Designing an antibody Fv against SdhE

The target is the FAD assembly factor SdhE from Cyanobacteriota, or possibly one domain of it. Its site spans the N-terminus and first helix, a central loop and helical residues near the C-terminus.

Target sequence: MNPQLLRHLWTLVDRSQSSQVLALDDNGLVHWLLEQFMVQRPINQTETDQLSQYIRTKLPLIRDLVQGP

Starting Fv: VH: EVQLVQSGAEVKKPGESLKISCKGSGYTFGPNLIGWVRQMPGKGLEWMGLIDVNDSITEYSPSFQGQVTISADKSITTAYLQWSSLKASDTAMYYCARDQIINGHLGLSWGQGTLVTVSS VL: DIVMTQTPLSSPVTLGQPASISCRSSQSLQGLDGRNLLSWLQQRPGQPPRLLIYEASNRASGVPDRFSGSGAGTDFTLKISRVEAEDVGVYYCMQLTYSPDTFGGGTKVEIK

The predicted pose of the binder on its target:
């Protein structure tokens, strides 16, 4: 996976509303983040699969970050 | 504030191995992307590669692919740049830089540099 | 790879006068999200690079307001409204939109 995708993902997470993120279960949050990502930056199926798996492993951290310090 | 502290200057002979380090401190959440940059004496900046310290997801510049190894130890928030066999042409200043997200914008923090001198 | 072309190569400036540095990219740096991931770096003599401007126009923390960045797409400008002695050094643009990251060749600012 290209680290450039991670740059875009984490800036997206930082810009996301905490109420939106925290309202979603695991599958919903992965899907929602991928949709937001692809609206702004198209990716192929391989990149989509890699990014989907990455996001799933990071959901606890993502939820922690949107709640602030 | 994010701070990057690099290992000290090195004086080496051709054929020797070397591993230099870049340790992050002051911020432990979010992406931890460290890039390595070479500056040859009197020359500009050259991007060598980028690593996510947390998951060791790595990209090399084509010019540096196979020439160096970039690695990380997430337990001490440290990235490494490594040569298996140094050449005199590896003499340069080496900087690390870390991605920093500032209110949804991508910024950078820079290490102090590590001077590597390789001479016969 | 994205080629970044800086002009001028050298900018001797009278103390207190403005300086302007241009950076042009071989492709648009504007992503589909509308962001231009272009940074300006300052390297004072004997020092590491320091971030001045991120995403084309945002000043980094602690950077004086005499520094400003502008531009979008392929054409970007760094301006110093009144050059001070401490501004001597080499300035680089750096693009982060496309892999691999690439730098401009640098512009040396010096007091004449």
């Amino acid at each position: 996976m290209n680290p450039q995708l991670l740059r875009h993902l984490w800036t997206l997470v930082d810009r996301s509303q905490s109420s939106q993120v925290l309202a979603l279960d695991d599958n919903g949050l992965v899907h929602w983040l991928l949709e937001q990502f692809m609206v702004q930056r198209p990716i192929n199926q391989t990149e989509t699969d890699q990014l989907s798996q990455y996001i799933r492993t990071k959901l606890p951290l993502i939820r922690d970050l949107v709640q602030g310090p | 504030e994010v701070q990057l502290v690099q290992s000290g200057a090195e004086v080496k002979k051709p054929g020797e191995s070397l591993k230099i380090s870049c340790k992050g401190s002051g911020y432990t959440f979010g992406p931890n992307l460290i890039g390595w940059v070479r500056q040859m004496p009197g020359k500009g900046l050259e991007w060598m590669g980028l690593i996510d310290v947390n998951d060791s997801i790595t990209e090399y510049s084509p010019s540096f692919q196979g020439q160096v190894t970039i690695s990380a130890d997430k337990s001490i928030t440290t990235a490494y740049l490594q040569w298996s066999s140094l050449k005199a042409s590896d003499t340069a200043m080496y900087y690390c830089a870390r991605d920093q997200i500032i209110n949804g914008h991508l910024g950078l923090s820079w290490g102090q540099g590590t001077l590597v001198t390789v001479s016969s | 790879d994205i080629v970044m072309t800086q002009t001028p190569l050298s900018s001797p400036v009278t103390l207190g006068q403005p300086a302007s540095i241009s950076c042009r990219s071989s492709q648009s740096l504007q992503g589909l999200d509308g962001r231009n991931l272009l940074s300006w770096l300052q390297q004072r003599p004997g020092q590491p690079p320091r971030l001045l401007i991120y995403e084309a126009s945002n000043r980094a923390s602690g950077v004086p307001d005499r520094f400003s960045g502008s531009g979008a797409g392929t054409d970007f400008t760094l301006k110093i409204s009144r050059v001070e002695a401490e501004d001597v050094g080499v300035y680089y643009c750096m693009q982060l939109t496309y892999s691999p990251d690439t730098f401009g060749g640098g512009t040396k600012v010096e007091i004449k």

All structures and binding effects here are computed predictions, not measurements. Binder residues carry H: (heavy chain) or L: (light chain), target residues have no prefix, and numbering is sequential along each chain. Each variant is built on and compared with the best design so far, and its mutations carry forward only where stated.

1. What does H:L33W/H:D52N do? Result: predicted binding is much weaker. H:Leu33 lies at the edge of Pro3, Leu6 and Arg7, and H:Asp52 rests against Leu6. The variant cannot be placed reliably, so crowding by tryptophan is only a possibility.

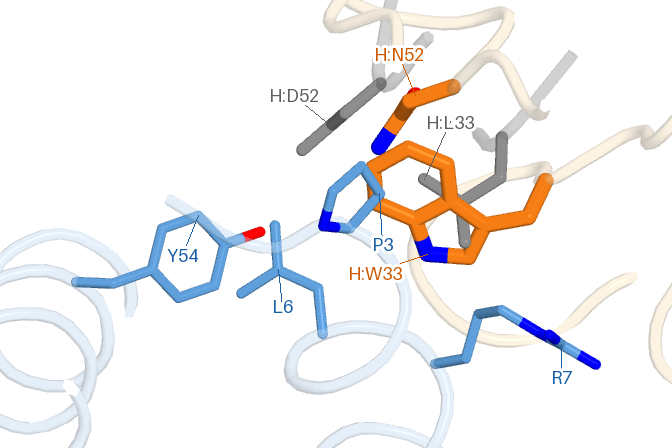
H:L33W/H:D52N near Pro3, Leu6, Arg7 and Tyr54, with old side chains gray, new ones orange and target residues blue. In every panel, a dashed line is a polar contact in that particular model; the text counts only contacts that most of the models share.

2. How does H:P31M/L:D101Y fare? Result: it is far less likely to bind, by the model. H:Pro31 meets Trp10, and L:Asp101 forms a salt bridge with Arg7. No dependable complex emerges, but neutral tyrosine cannot replace that charge pairing.

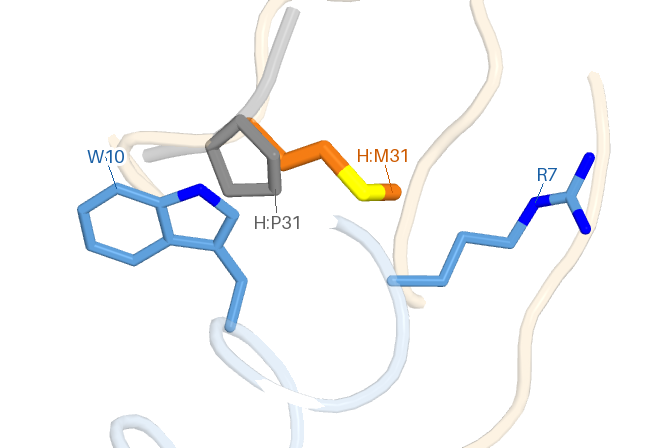
H:P31M beside Arg7 and Trp10.

3. What follows from H:P31Y/L:Y98F? Result: predicted binding is much stronger, and both mutations are kept. Where proline meets Trp10, H:Tyr31 also reaches Leu6 and Arg7, plausibly burying more of the helix. The L:Phe98 backbone hydrogen-bonds to Gln4, which tyrosine only grazes, and the L:Leu96 backbone gains a bond to Arg7.

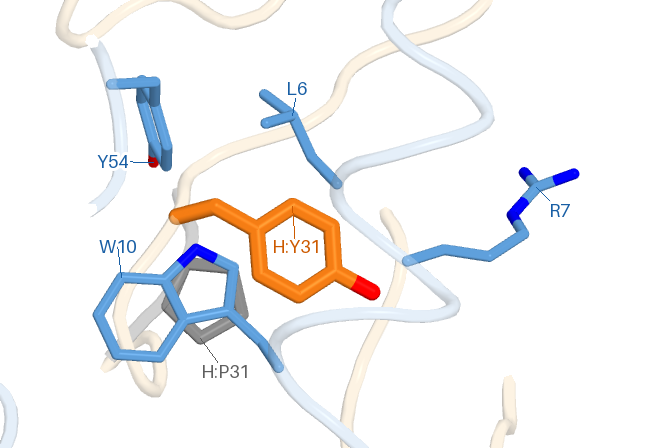
H:P31Y among Leu6, Arg7, Trp10 and Tyr54.

4. What about H:Y31V/H:E59S/L:D101W? Result: it scores far below the best design so far. It removes the ring lying on the first helix, the glutamate against Pro3 and the aspartate bonded to Gln4 and Arg7. The new contacts are too uncertain to read.

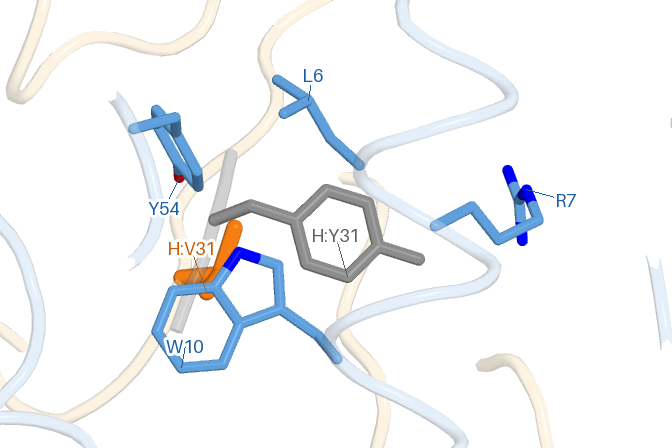
H:Y31V with Leu6, Arg7, Trp10 and Tyr54.

5. How does H:Y27N/H:L50V/L:D101G compare? Result: it is expected to be a much weaker binder. H:Val50 sits more firmly on Pro3, and H:Asn27 gives up only a marginal contact with Leu65. Glycine loses the Arg7 salt bridge and Gln4 hydrogen bond, probably the main cost.

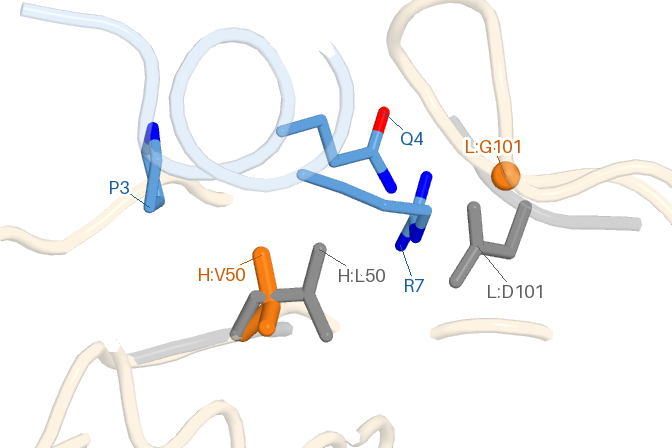
H:L50V/L:D101G near Pro3, Gln4 and Arg7.

6. What happens with H:Y31P/L:D33N? Result: the pair is predicted to impair binding. Proline keeps Trp10 but loses Leu6 and Arg7. L:Asn33 trades a salt bridge with Arg15 for hydrogen bonds to Gln40 and the Val39 backbone. Either mutation could be responsible.

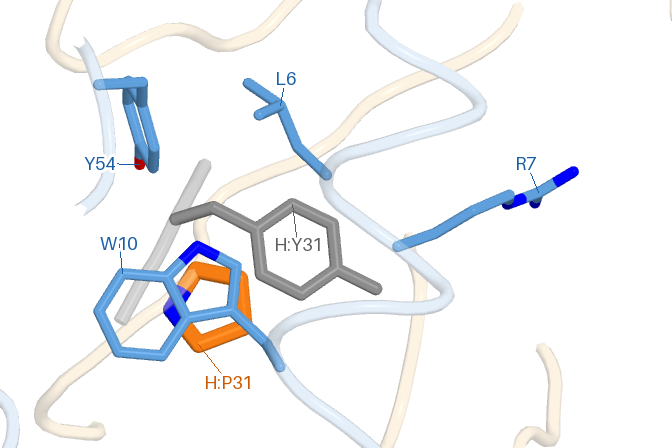
H:Y31P beside Leu6, Arg7, Trp10 and Tyr54.

7. What does H:Y31A/H:T58I/L:G31L do? Result: it scores above the best design so far and replaces it. H:Ala31 retains only Leu6, but H:Leu33 settles against Leu6 and Arg7, perhaps compensating for the ring. L:Leu31 reaches Arg41, where glycine has no lasting contact. H:Ile58, like threonine, only brushes Pro3.

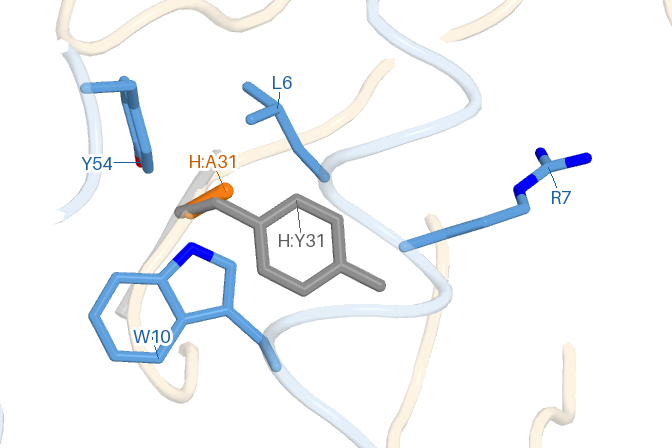
H:Y31A among Leu6, Arg7, Trp10 and Tyr54.

8. How does H:D52A/L:F98S fare? Result: predicted binding is weaker. Alanine loosens the contact with Leu6, and serine loses phenylalanine's light touch on Gln4 and Arg41. The bond from L:Ser99 to Asn2 also goes. Despite some gains elsewhere, the smaller side chains may leave the interface underfilled.

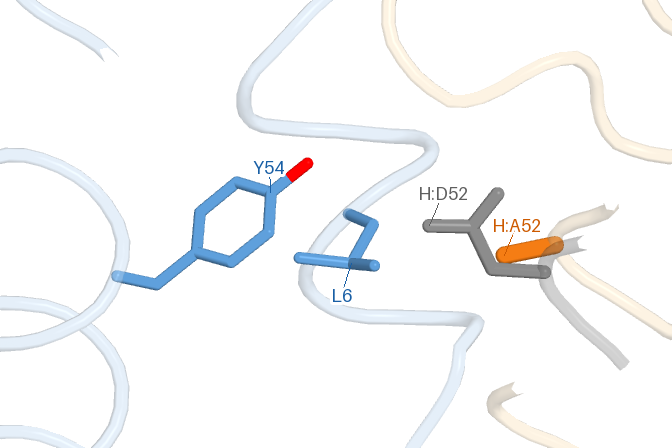
H:D52A near Leu6 and Tyr54.

9. What follows from H:I57T/H:N103E/L:L32N? Result: the variant is less likely to bind, by the model. H:Ile57 nestles against Met1, Pro3 and Tyr54, whereas threonine makes only glancing contacts. L:Asn32 bonds to the Val39 backbone but loses leucine's hold on Gln40. H:Glu103 stays peripheral to Asp14. Lost nonpolar packing is a plausible cause.

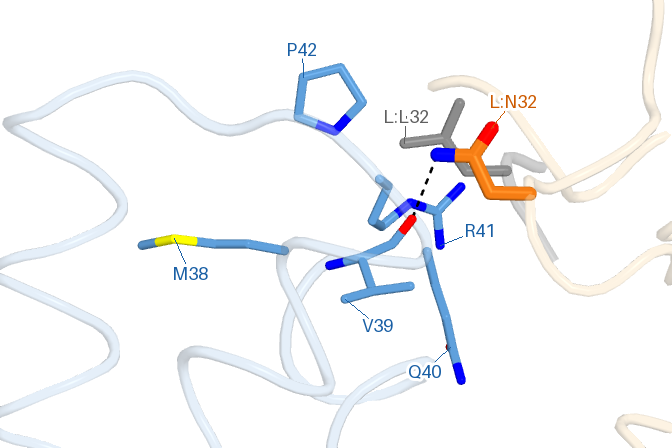
L:L32N alongside Met38 through Pro42.

10. What about L:L29I/L:D33N? Result: the pair is predicted to improve binding and carries forward. Aspartate by now only skims Arg15, Val39 and Gln40, while asparagine lies against Gln40 and hydrogen-bonds to it. Neither L:Leu29 nor L:Ile29 steadily contacts the target, but L:Leu31 and L:Thr97 gain contacts with His8. L:D33N also appears in the weaker variant 6, so any benefit may be masked there or depend on context.

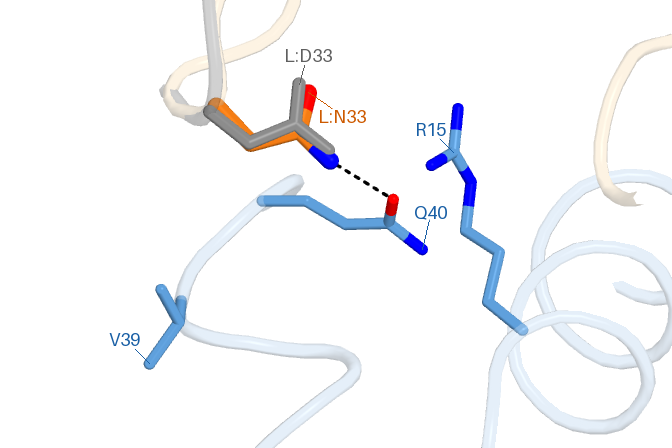
L:D33N with Arg15, Val39 and Gln40.

11. How does H:I57W/H:N103D compare? Result: predicted binding is far weaker, with no trustworthy placement. Tryptophan may be too bulky for isoleucine's spot among Met1, Pro3 and Tyr54. H:Asn103 grazes Asp14, which could repel an aspartate.

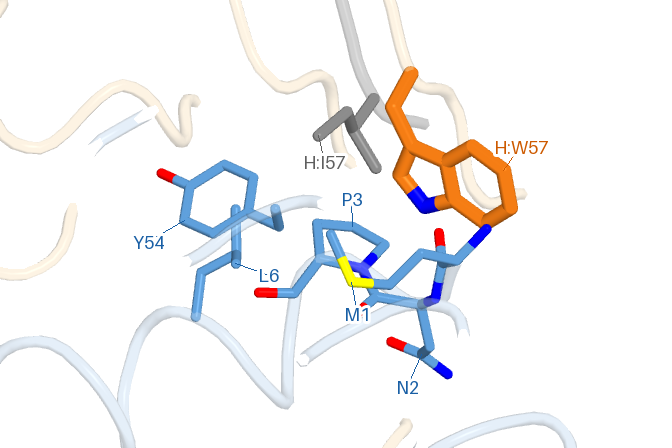
H:I57W near Met1, Pro3 and Tyr54, with the variant overlaid on the earlier design's pose.

12. What happens with H:I57R/L:L96G? Result: it is expected to be a much weaker binder. Its arrangement is uncertain, but arginine would bring charge to isoleucine's largely nonpolar patch. Glycine removes the leucine side chain resting on Arg7 and may loosen a backbone that bonds to Gln4 and Arg7.

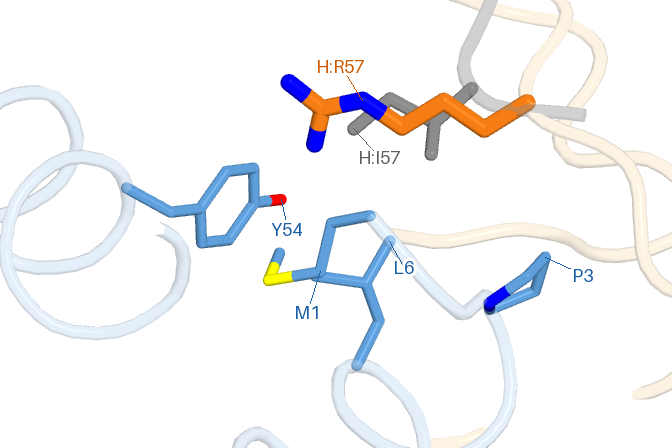
H:I57R among Met1, Pro3, Leu6 and Tyr54.

13. What does H:L33Y/L:L32Y do? Result: it scores far below the best design so far. H:Leu33 fits against Leu6 and Arg7, and L:Leu32 against Val39, Gln40 and Pro42. Rigid rings may overfill either space, though no reliable structure shows this.

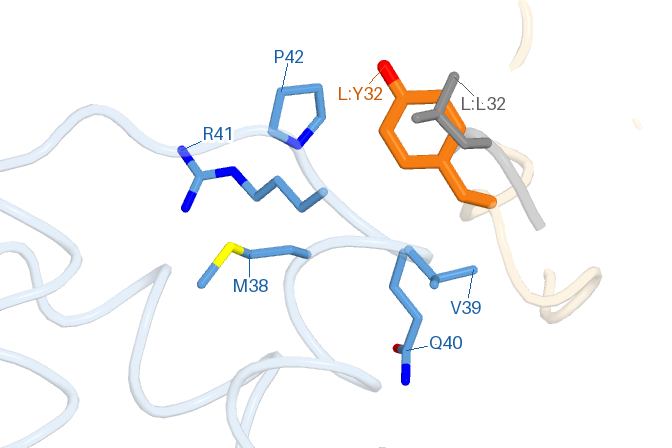
L:L32Y beside Met38 through Pro42.

14. How does H:E59V/H:N103F/L:L96H fare? Result: the model finds it far less likely to bind and cannot settle its position. Valine cannot reproduce glutamate's hydrogen bond to Asn2, and histidine may suit Arg7 less than leucine does. H:Asn103 has little contact to lose.

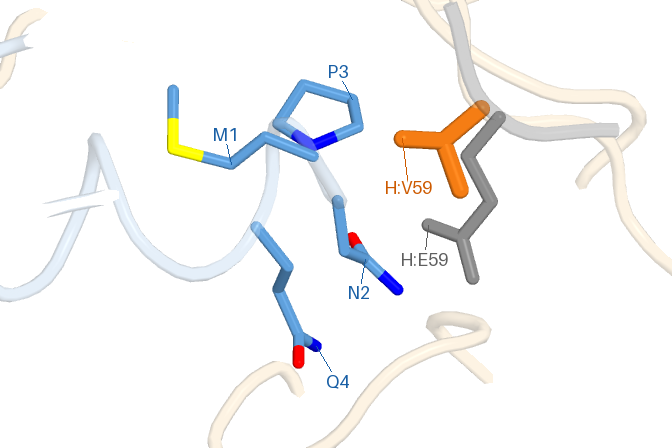
H:E59V near Met1 through Gln4, with the variant superposed on the earlier design's pose.

15. What follows from H:L106W/L:N33H? Result: predicted binding is weaker. H:Leu106 lies against Arg7, which the larger tryptophan scarcely meets. Histidine contacts Val39 and Gln40 but lacks asparagine's hydrogen bond. Both losses may contribute.

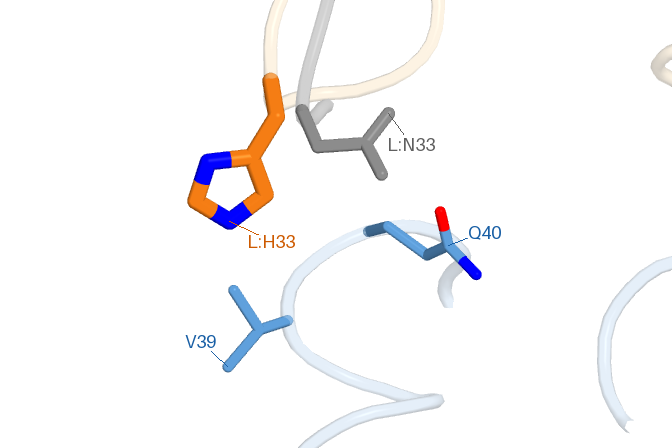
L:N33H with Val39 and Gln40.

16. What about L:L32F/L:D101G? Result: the pair is predicted to impair binding greatly. No convincing complex forms. Glycine again removes the carboxylate serving Gln4 and Arg7, and phenylalanine may disturb leucine's fit along Val39, Gln40 and Pro42.

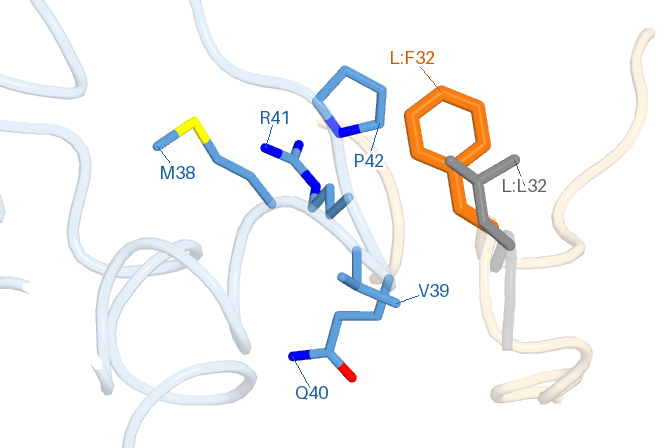
L:L32F beside Met38 through Pro42, with the variant overlaid on the earlier design's pose.

17. How does H:F29P/H:G30E compare? Result: it is expected to be a weaker binder. H:Phe29 spans Trp10, Val13, Asp14 and Leu65, while proline meets only Leu61. H:Glu30 contacts Trp10 and Leu65 more closely than glycine, apparently without making up for the ring.

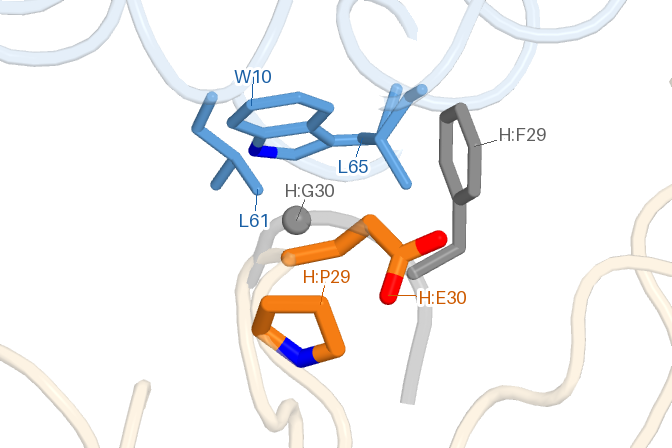
H:F29P/H:G30E near Trp10, Leu61 and Leu65, with the old binder overlaid on the new pose.

18. What happens with H:D99E/L:T97S? Result: predicted binding is essentially unchanged, and neither mutation is kept. Glutamate preserves the Arg7 salt bridge and adds packing there, while serine preserves the backbone bond to His8. Contacts lost elsewhere, with Arg41 and Gln4, may offset any gain.

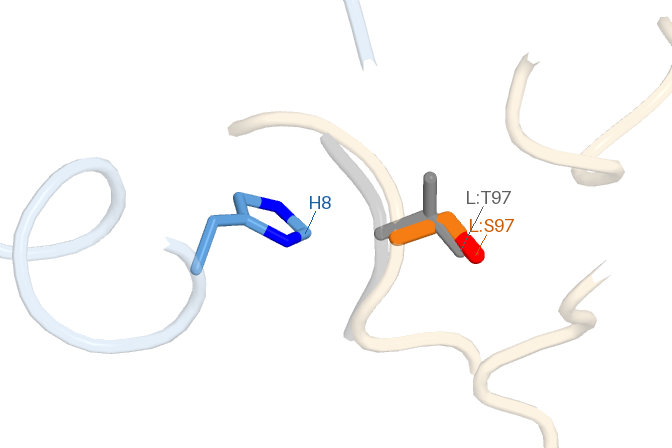
L:T97S beside His8.

The best design overall is variant 10, predicted to bind much more strongly than the starting Fv, with a confidently modelled interface. Relative to the start, it carries H:P31A/H:T58I/L:L29I/L:G31L/L:D33N/L:Y98F.

Final Fv: VH: EVQLVQSGAEVKKPGESLKISCKGSGYTFGANLIGWVRQMPGKGLEWMGLIDVNDSIIEYSPSFQGQVTISADKSITTAYLQWSSLKASDTAMYYCARDQIINGHLGLSWGQGTLVTVSS VL: DIVMTQTPLSSPVTLGQPASISCRSSQSIQLLNGRNLLSWLQQRPGQPPRLLIYEASNRASGVPDRFSGSGAGTDFTLKISRVEAEDVGVYYCMQLTFSPDTFGGGTKVEIK

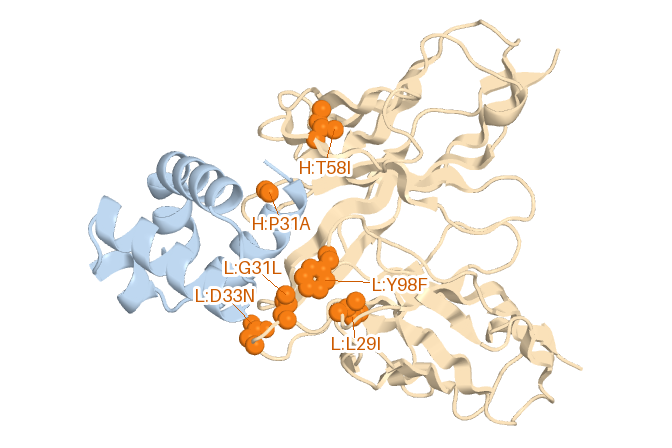
The final complex, with the target pale blue, the binder pale orange and side chains that differ from the start as orange spheres.

The predictions favor a binder that surrounds Arg7 with acidic side chains at L:101 and H:99 and leucines at H:33, H:106 and L:96. They favor nonpolar cover on either side: H:Phe29 over Trp10, Val13 and Leu65, and H:Ile57 against Met1, Pro3 and Tyr54, supported by H:Asp52 at Leu6 and H:Glu59 at Asn2. Along the central loop, they favor leucines at L:31 and L:32, L:Phe98 by Arg41 and an amide at L:33 for Gln40. Both tyrosine and alanine at H:31 occur in improved variants, so size alone does not explain that position.

They disfavor removing the L:101 carboxylate or the H:29 ring, putting aromatics at H:33 or L:32, and making H:57 polar, charged or bulky. Because every variant combines mutations, these preferences for individual positions remain inferences.